# A nanobody against glutaredoxin 1

The binder covers a patch of glutaredoxin 1 from Pseudomonadota made of one face of a helix and the neighbouring loops, where charged and greasy side chains lie close together. The structures and effects on binding here are a model's plausible guesses, and none has been measured.

Target: MITVYTKDFCPFCVQAKKQLDTMGFEYKEINIEADAKTRNWLIEQGHRTMPQIYHNGKLLVEGGAQGLAKLTEDEIRTLTGEFDFDISMKL

Starting nanobody: QVQLVESGGGLVQSGDSLRLSCTASGRSVSYQVVGWYRQAPGKRRELVADIDRYGGTYYADSVKGRFTISRDNTKDTVYLQMNSLKPEDTAVYYCNALDSYSSRFYWGKGTQVTVSS

A model of the two together, with the target as the first chain:
């Protein structure tokens, strides 16, 4: 499960969500505006910007929305394990 | 760019009160989530209190009932009122803001609070 940590009044949060929507990925959004514990957890992880994108409790990509924007649909599928890895390579 | 400045620290005796102030240069704190953190020597920095843009507050269990966070929009300042201070409250206190414009977290330089028994 992809998780997007967002805040109010956040153009990069909109950008990240729109990218995932356009590419057809399911995700949950956690808005941290009224959630001090989650904000503190993000700070403890060393993050300095919003949004942050996670998959199953692990950071999906460095650089938040800008980092996500550099990934293709196939790269995101690989990182989330949605890509079937039994595709054989024949030489 | 946002620059945060803390003030109001000092040396006091157990049971005394202090009020810390956090101000921002370049941008108002009125739209920001602002938190007070503290770091004692040899310990990790910990969240003490937090005020969101809508006025909602959070307090760590160790300070509930003794500390109050507040915002004064007319002075563009976030305060931490610290009552009934104990030696274990001794630390450098930092403010942190999540700036609405840049969506970045910013830290102040810190102010020392020392509570003697």
């Amino acid at each position: 499960m992809i998780t997007v940590y967002t805040k109010d009044f956040c153009p990069f949060c909109v950008q990240a969500k729109k990218q995932l929507d356009t590419m057809g990925f399911e995700y949950k959004e956690i808005n941290i505006e009224a959630d001090a514990k989650t904000r503190n957890w993000l700070i403890e992880q060393g993050h300095r910007t919003m949004p942050q994108i996670y998959h199953n409790g692990k950071l999906l990509v460095e650089g938040g929305a800008q980092g996500l924007a550099k990934l293709t649909e196939d790269e995101i599928r690989t990182l989330t394990g949605e890509f079937d890895f039994d595709i054989s390579m024949k030489l | 760019q946002v620059q945060l400045v803390e003030s109001g620290g000092g040396l006091v005796q157990s049971g005394d009160s202090l009020r810390l102030s956090c101000t921002a240069s370049g941008r108002s704190v009125s739209y920001q989530v602002v938190g007070w953190y503290r770091q004692a020597p040899g310990k990790r920095r910990e969240l003490v209190a937090d005020i969101d843009r809508y006025g909602g507050t959070y307090y760590a269990d160790s300070v509930k009932g003794r500390f109050t966070i507040s915002r004064d929009n007319t002075k563009d300042t976030v305060y931490l009122q610290m009552n009934s201070l104990k030696p274990e409250d001794t630390a450098v206190y930092y403010c942190n803001a999540l700036d609405s414009y840049s969506s970045r977290f910013y830290w102040g330089k810190g102010t020392q609070v020392t509570v003697s028994s």

Numbering runs sequentially along each chain, without an antibody scheme.

## CDR2 and the CDR3 backbone

Trial 1 combines Y58W and N96I. The binder's Y58, in CDR2, lies against target A36 and K37, while N96 in CDR3 grazes target I43. Once these replacements are in, predicted affinity is far lower. The variant has no reliable placement on the target, so I cannot tell which change is responsible.

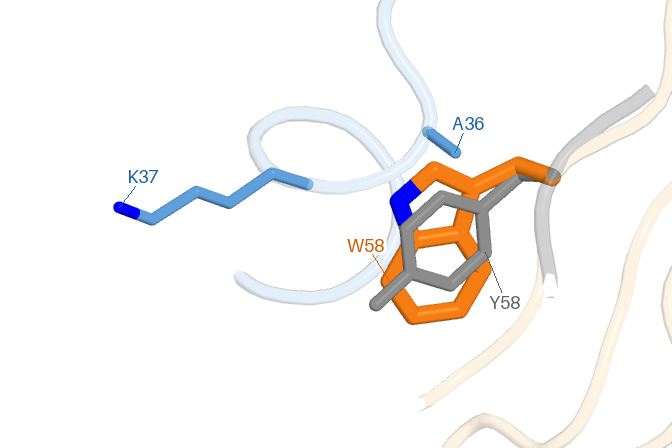
Y58W beside target A36 and K37, with the old side chain gray, the new one orange and target residues blue. In every panel, a dashed line is a polar contact in that particular model; the text follows the consensus of the predictions, so the two can differ.

Trial 2 pairs Y58I with S103I. Y58 covers the same helix residues, and S103 in CDR3 makes a backbone-to-backbone hydrogen bond with target M50. With this pair, the binder is predicted to hold the target much less firmly. Its position is uncertain; losing the ring or crowding the backbone bond could each explain that.

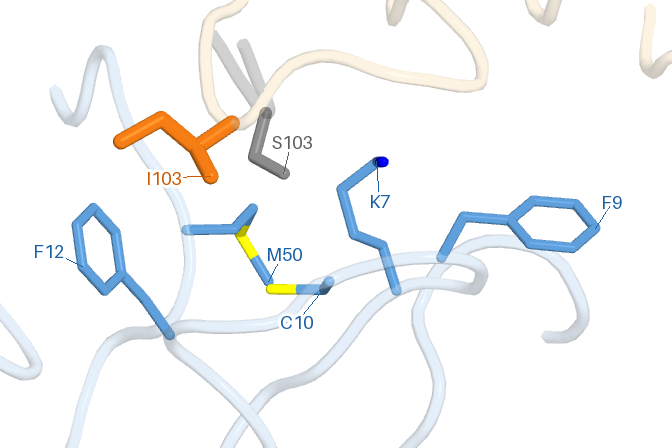
S103I with target K7, F9, C10, F12 and M50.

## CDR3 at positions 103 and 105

Trial 3 makes S103F and F105I. Near the bond from S103 to target M50, F105 rests on target I43, R48 and M50 and hydrogen-bonds to R48, backbone to backbone. The variant is predicted to perform far worse than the best design so far. No clear binding mode emerges, perhaps because the bulk now sits at an unsuitable point along the loop.

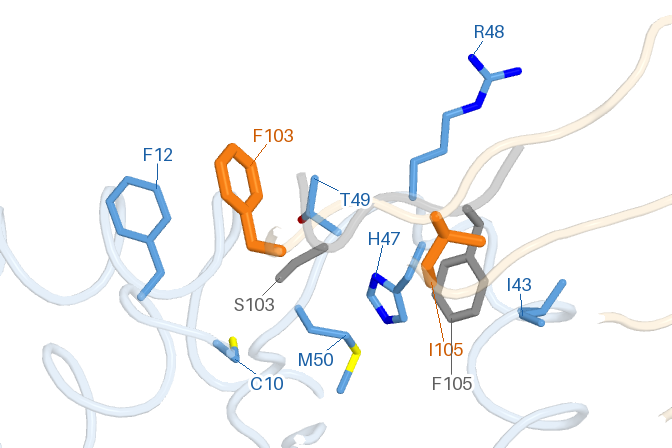
S103F and F105I with target C10, F12, I43 and H47 through M50.

Trial 4 combines D52T, at a CDR2 residue that brushes target E33 and A34, with F105E, which removes the ring from target I43, R48 and M50. My guess from the model is that this greatly weakens binding. The complex is poorly defined. Burying a carboxylate against isoleucine and methionine would be costly, though D52T may contribute.

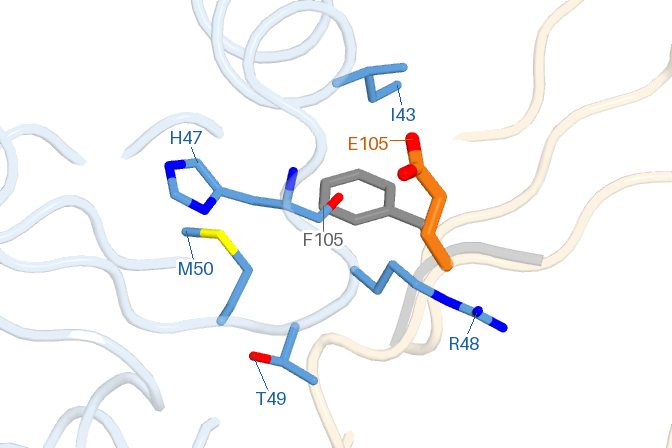
F105E, laid onto the earlier pose, with target I43 and H47 through M50.

Trial 5 makes D50N and F105R. The binder's D50, in CDR2, forms a salt bridge with target R39, and F105 covers the greasy patch around target I43. With both in the sequence, affinity is expected to fall steeply. The model cannot settle on a pose. Neutralising the bridge and bringing positive charge near target R48 are both plausible causes.

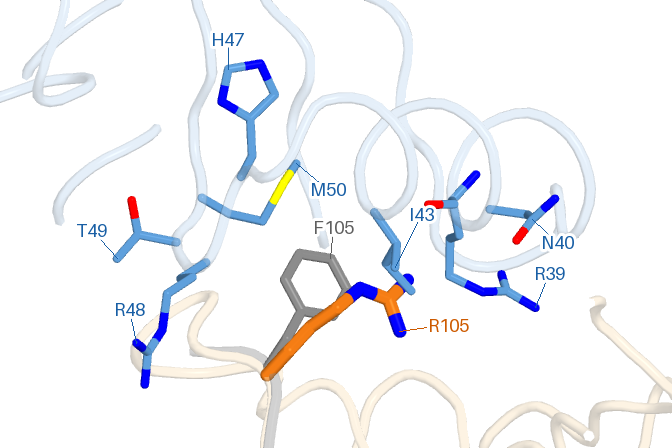
F105R, laid onto the earlier pose, with target R39, N40, I43 and H47 through M50.

## Around target E33 and R39

Trial 6 is V33D alone, in CDR1, where the valine leans on target R39. The binder is predicted to hold on about as firmly as before. The aspartate keeps that contact and adds a salt bridge to R39, but also sits near target E33, so attraction and repulsion may cancel. Elsewhere, binder N96 and F105 settle against target I43 and T49 respectively, while binder R53 leaves target F9. The starting design remains the best so far.

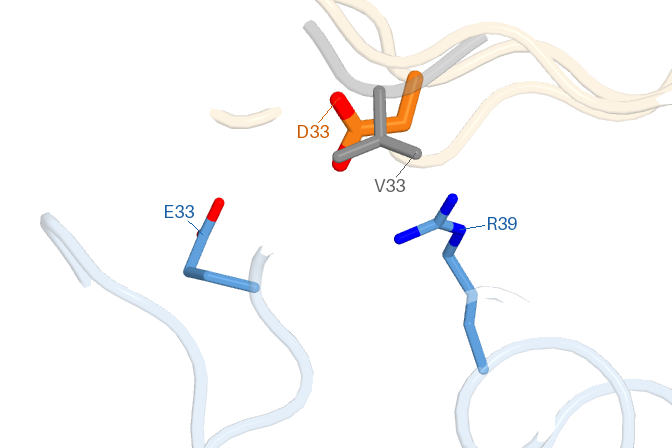
V33D with target E33 and R39.

## CDR2 and CDR3 along the target's loops

Trial 7 combines Y54F and R104P. The binder's Y54 only skims target D8 and E33, and R104 does the same at target R48 and T49. In the prediction, this variant performs far worse than the best design so far. It finds no dependable pose, which such light contacts do not explain. Proline might distort the backbone between two bonded residues, but the lost tyrosine hydroxyl could also matter.

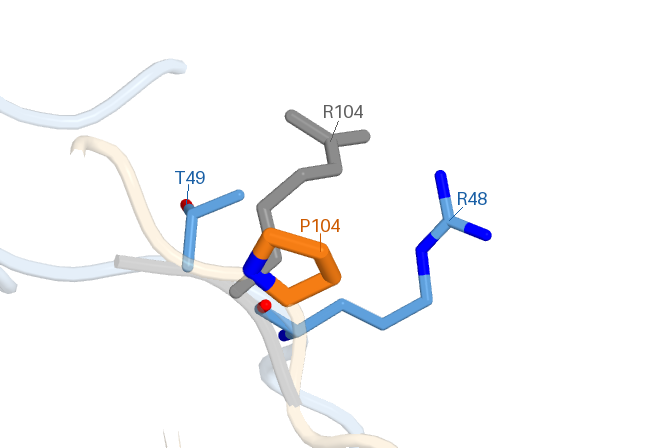
R104P with target R48 and T49.

Trial 8 pairs R53F with S103T. R53 in CDR2 lies on target F9 and forms a salt bridge with target E33; S103 supplies the backbone bond to target M50. I expect from the model that the pair weakens binding severely. The placement is unresolved. Phenylalanine cannot make the bridge and threonine adds a branch next to the backbone, but their effects are inseparable here.

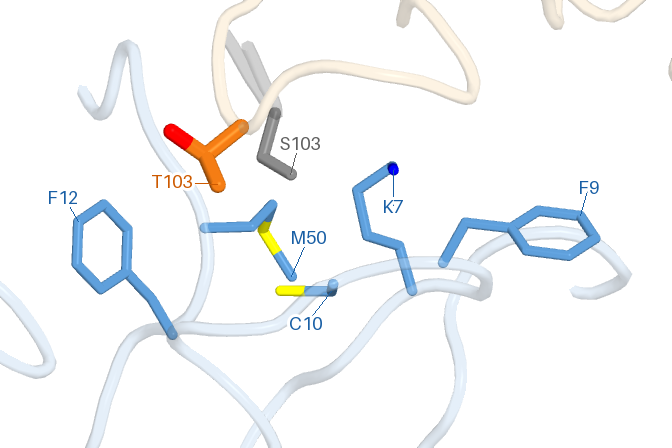
S103T with target K7, F9, C10, F12 and M50.

Trial 9 makes D50K and S103F, at the binder residues bonded to target R39 and M50 respectively. Once both are present, computed affinity is much lower. There is no trustworthy pose. Lysine would presumably repel R39, and the ring may be too large for the serine's place.

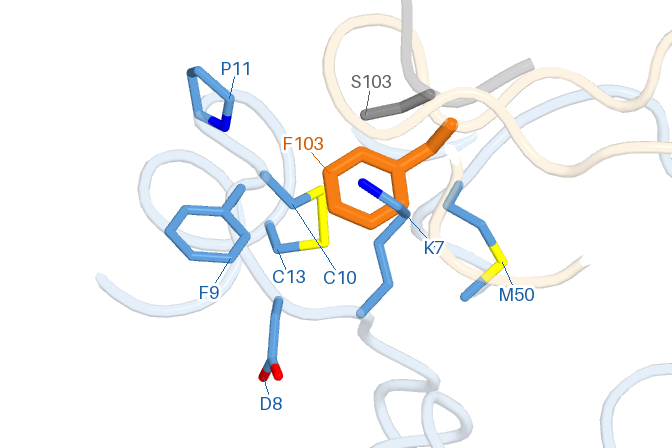
S103F, laid onto the earlier pose, with target K7 through P11, C13 and M50.

Trial 10 is R53H, replacing the arginine that touches target F9 and pairs with target E33. With histidine, the modelled grip is essentially unchanged. The ring still meets F9 but the salt bridge is gone, which suggests the bridge contributes little. The replacement is not carried forward.

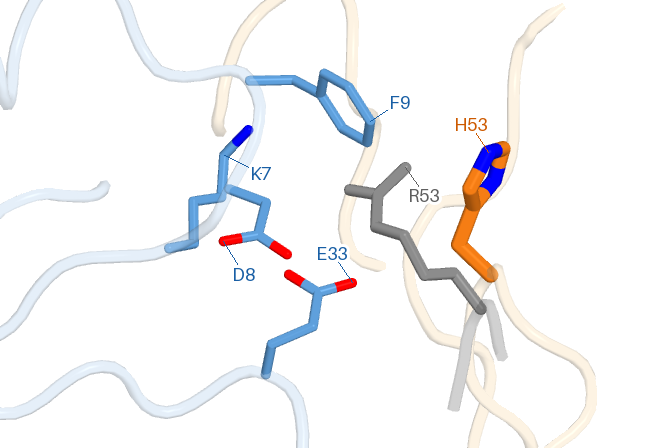
R53H with target K7, D8, F9 and E33.

Trial 11 is S103V alone, at the backbone link to target M50. Against the target, this variant is predicted to do far worse than the best design so far. It has no convincing pose, and this time one replacement is responsible. Valine retains the backbone groups needed for the bond, so I suspect the side chain: this spot may have room for little more than serine, consistent with the isoleucine, phenylalanine and threonine variants.

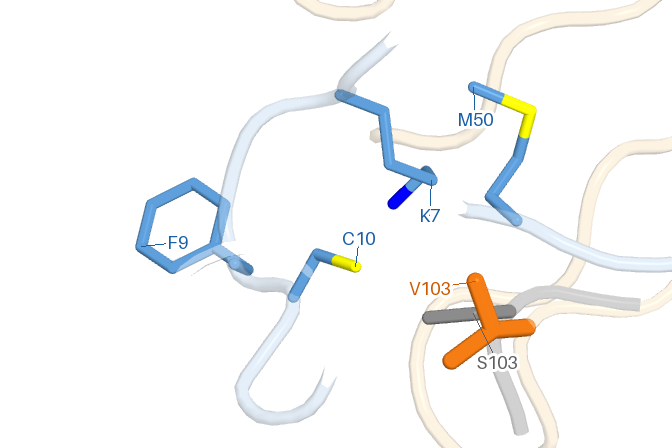
S103V with target K7, F9, C10 and M50.

## The patch around target I43

Trial 12 is F105W, where the phenylalanine sits on target I43, R48 and M50. Going by the model, my guess is that it strengthens binding. Tryptophan preserves those contacts and the backbone bond to R48, and also reaches target I32, L42, H47 and T49. The broader ring probably fills this largely hydrophobic surface more completely, as isoleucine, glutamate or arginine could not. This becomes the best design so far, and W105 is carried forward.

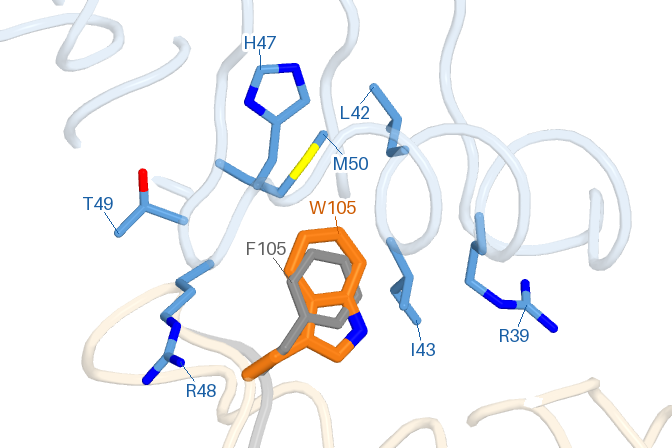
F105W with target R39, L42, I43 and H47 through M50.

## CDR2 at the start of the helix

Trial 13 is Y58G, taking away the side chain over target A36 and K37. Once glycine is in the sequence, predicted affinity drops sharply. The position makes no lasting contact with the target. The tyrosine probably provides useful cover for the helix, although glycine could also loosen the binder's backbone. The tryptophan and isoleucine variants agree with a preference for tyrosine, but each had a second change.

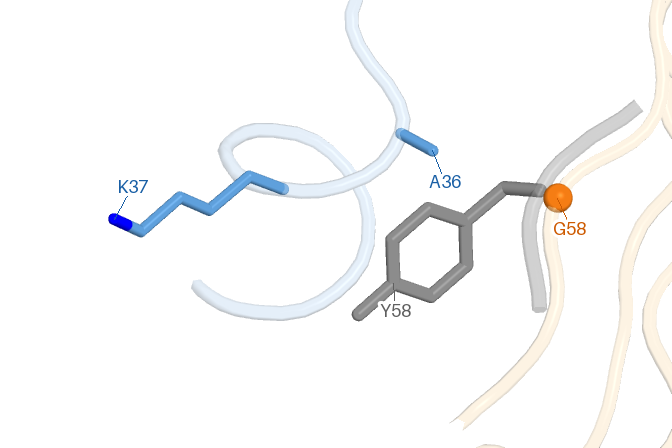
Y58G with target A36 and K37.

Trial 14 is D52L, at an aspartate now in glancing contact with target E33, A34 and R39. With leucine, the binder is predicted to hold the target less firmly. The new side chain rests on A34, but binder Y54 loses a hydrogen bond to target D8. Aspartate may help shape CDR2 in a way that a small greasy contact cannot make up for.

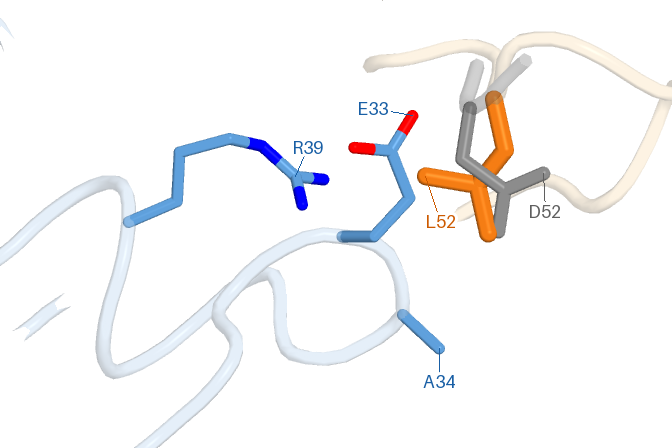
D52L with target E33, A34 and R39.

## CDR3 and CDR1 around target K7 and R39

Trial 15 combines S100N and W105T. The binder's S100 lightly touches target K7 and F9, while W105 spans the patch around target I43 and M50. The variant's predicted performance is far below that of the best design so far. It cannot be placed with confidence. Threonine would leave much of the patch uncovered, my likeliest explanation, though S100N is not tested separately.

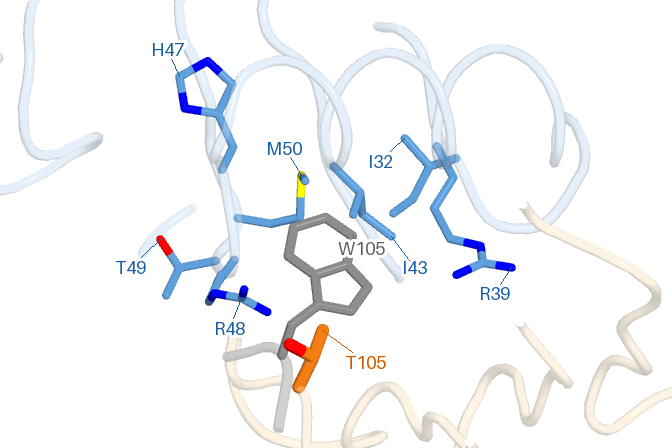
W105T with target I32, R39, I43 and H47 through M50.

Trial 16 makes V33I and D99T. The binder's V33 touches target R39, and D99 in CDR3 just reaches target K7. My reading of the prediction is that the pair strengthens binding. I33 contacts target E33 as well as R39. T99 and S100 both make backbone hydrogen bonds to K7, and binder Y101 comes to lie on target F9 and P11, while W105 loses touch with target I32. CDR3 seems to seat more closely on this loop, but neither replacement can take the credit alone. Both are kept.

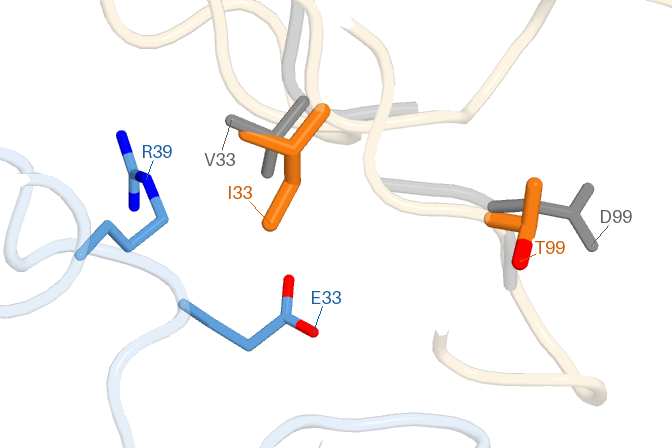
V33I and D99T, with target E33 and R39 drawn.

## What this surface asks of a binder

The best design overall carries V33I, D99T and F105W. It is predicted to bind far better than the starting nanobody, with moderate confidence in the modelled interface.

Final nanobody: QVQLVESGGGLVQSGDSLRLSCTASGRSVSYQIVGWYRQAPGKRRELVADIDRYGGTYYADSVKGRFTISRDNTKDTVYLQMNSLKPEDTAVYYCNALTSYSSRWYWGKGTQVTVSS

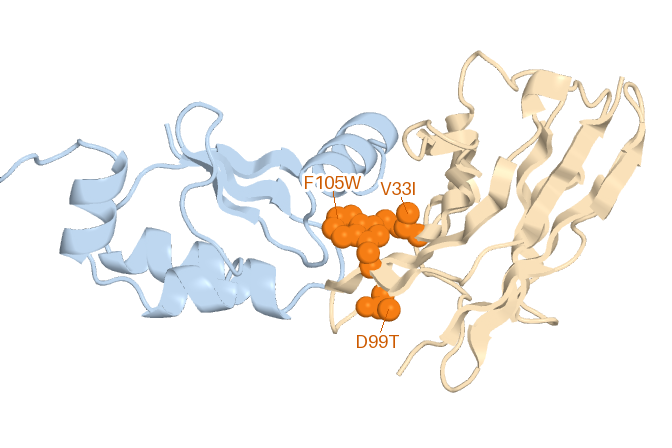
The final complex, with the target pale blue, the binder pale orange and the changed side chains as orange spheres.

The predictions favor a CDR3 that bonds backbone to backbone with target R48 and M50, with a small serine at binder position 103 and a broad aromatic, preferably tryptophan, at 105. They also favor tyrosine at 58 over target A36 and K37, aspartate over leucine at 52, and isoleucine at 33 together with threonine at 99.

Binder D50 is worth keeping opposite target R39, although it is only ever changed alongside another residue. Framework Y37, L47 and W107, all untested, complete the contact with target N40 and I43. Position 53 accepts either arginine or histidine against target F9.

The predictions argue against branching or bulk at 103 and against stripping the side chain from 58. Less directly, since the evidence comes from paired replacements, they discourage small or charged residues at 105 and proline at 104.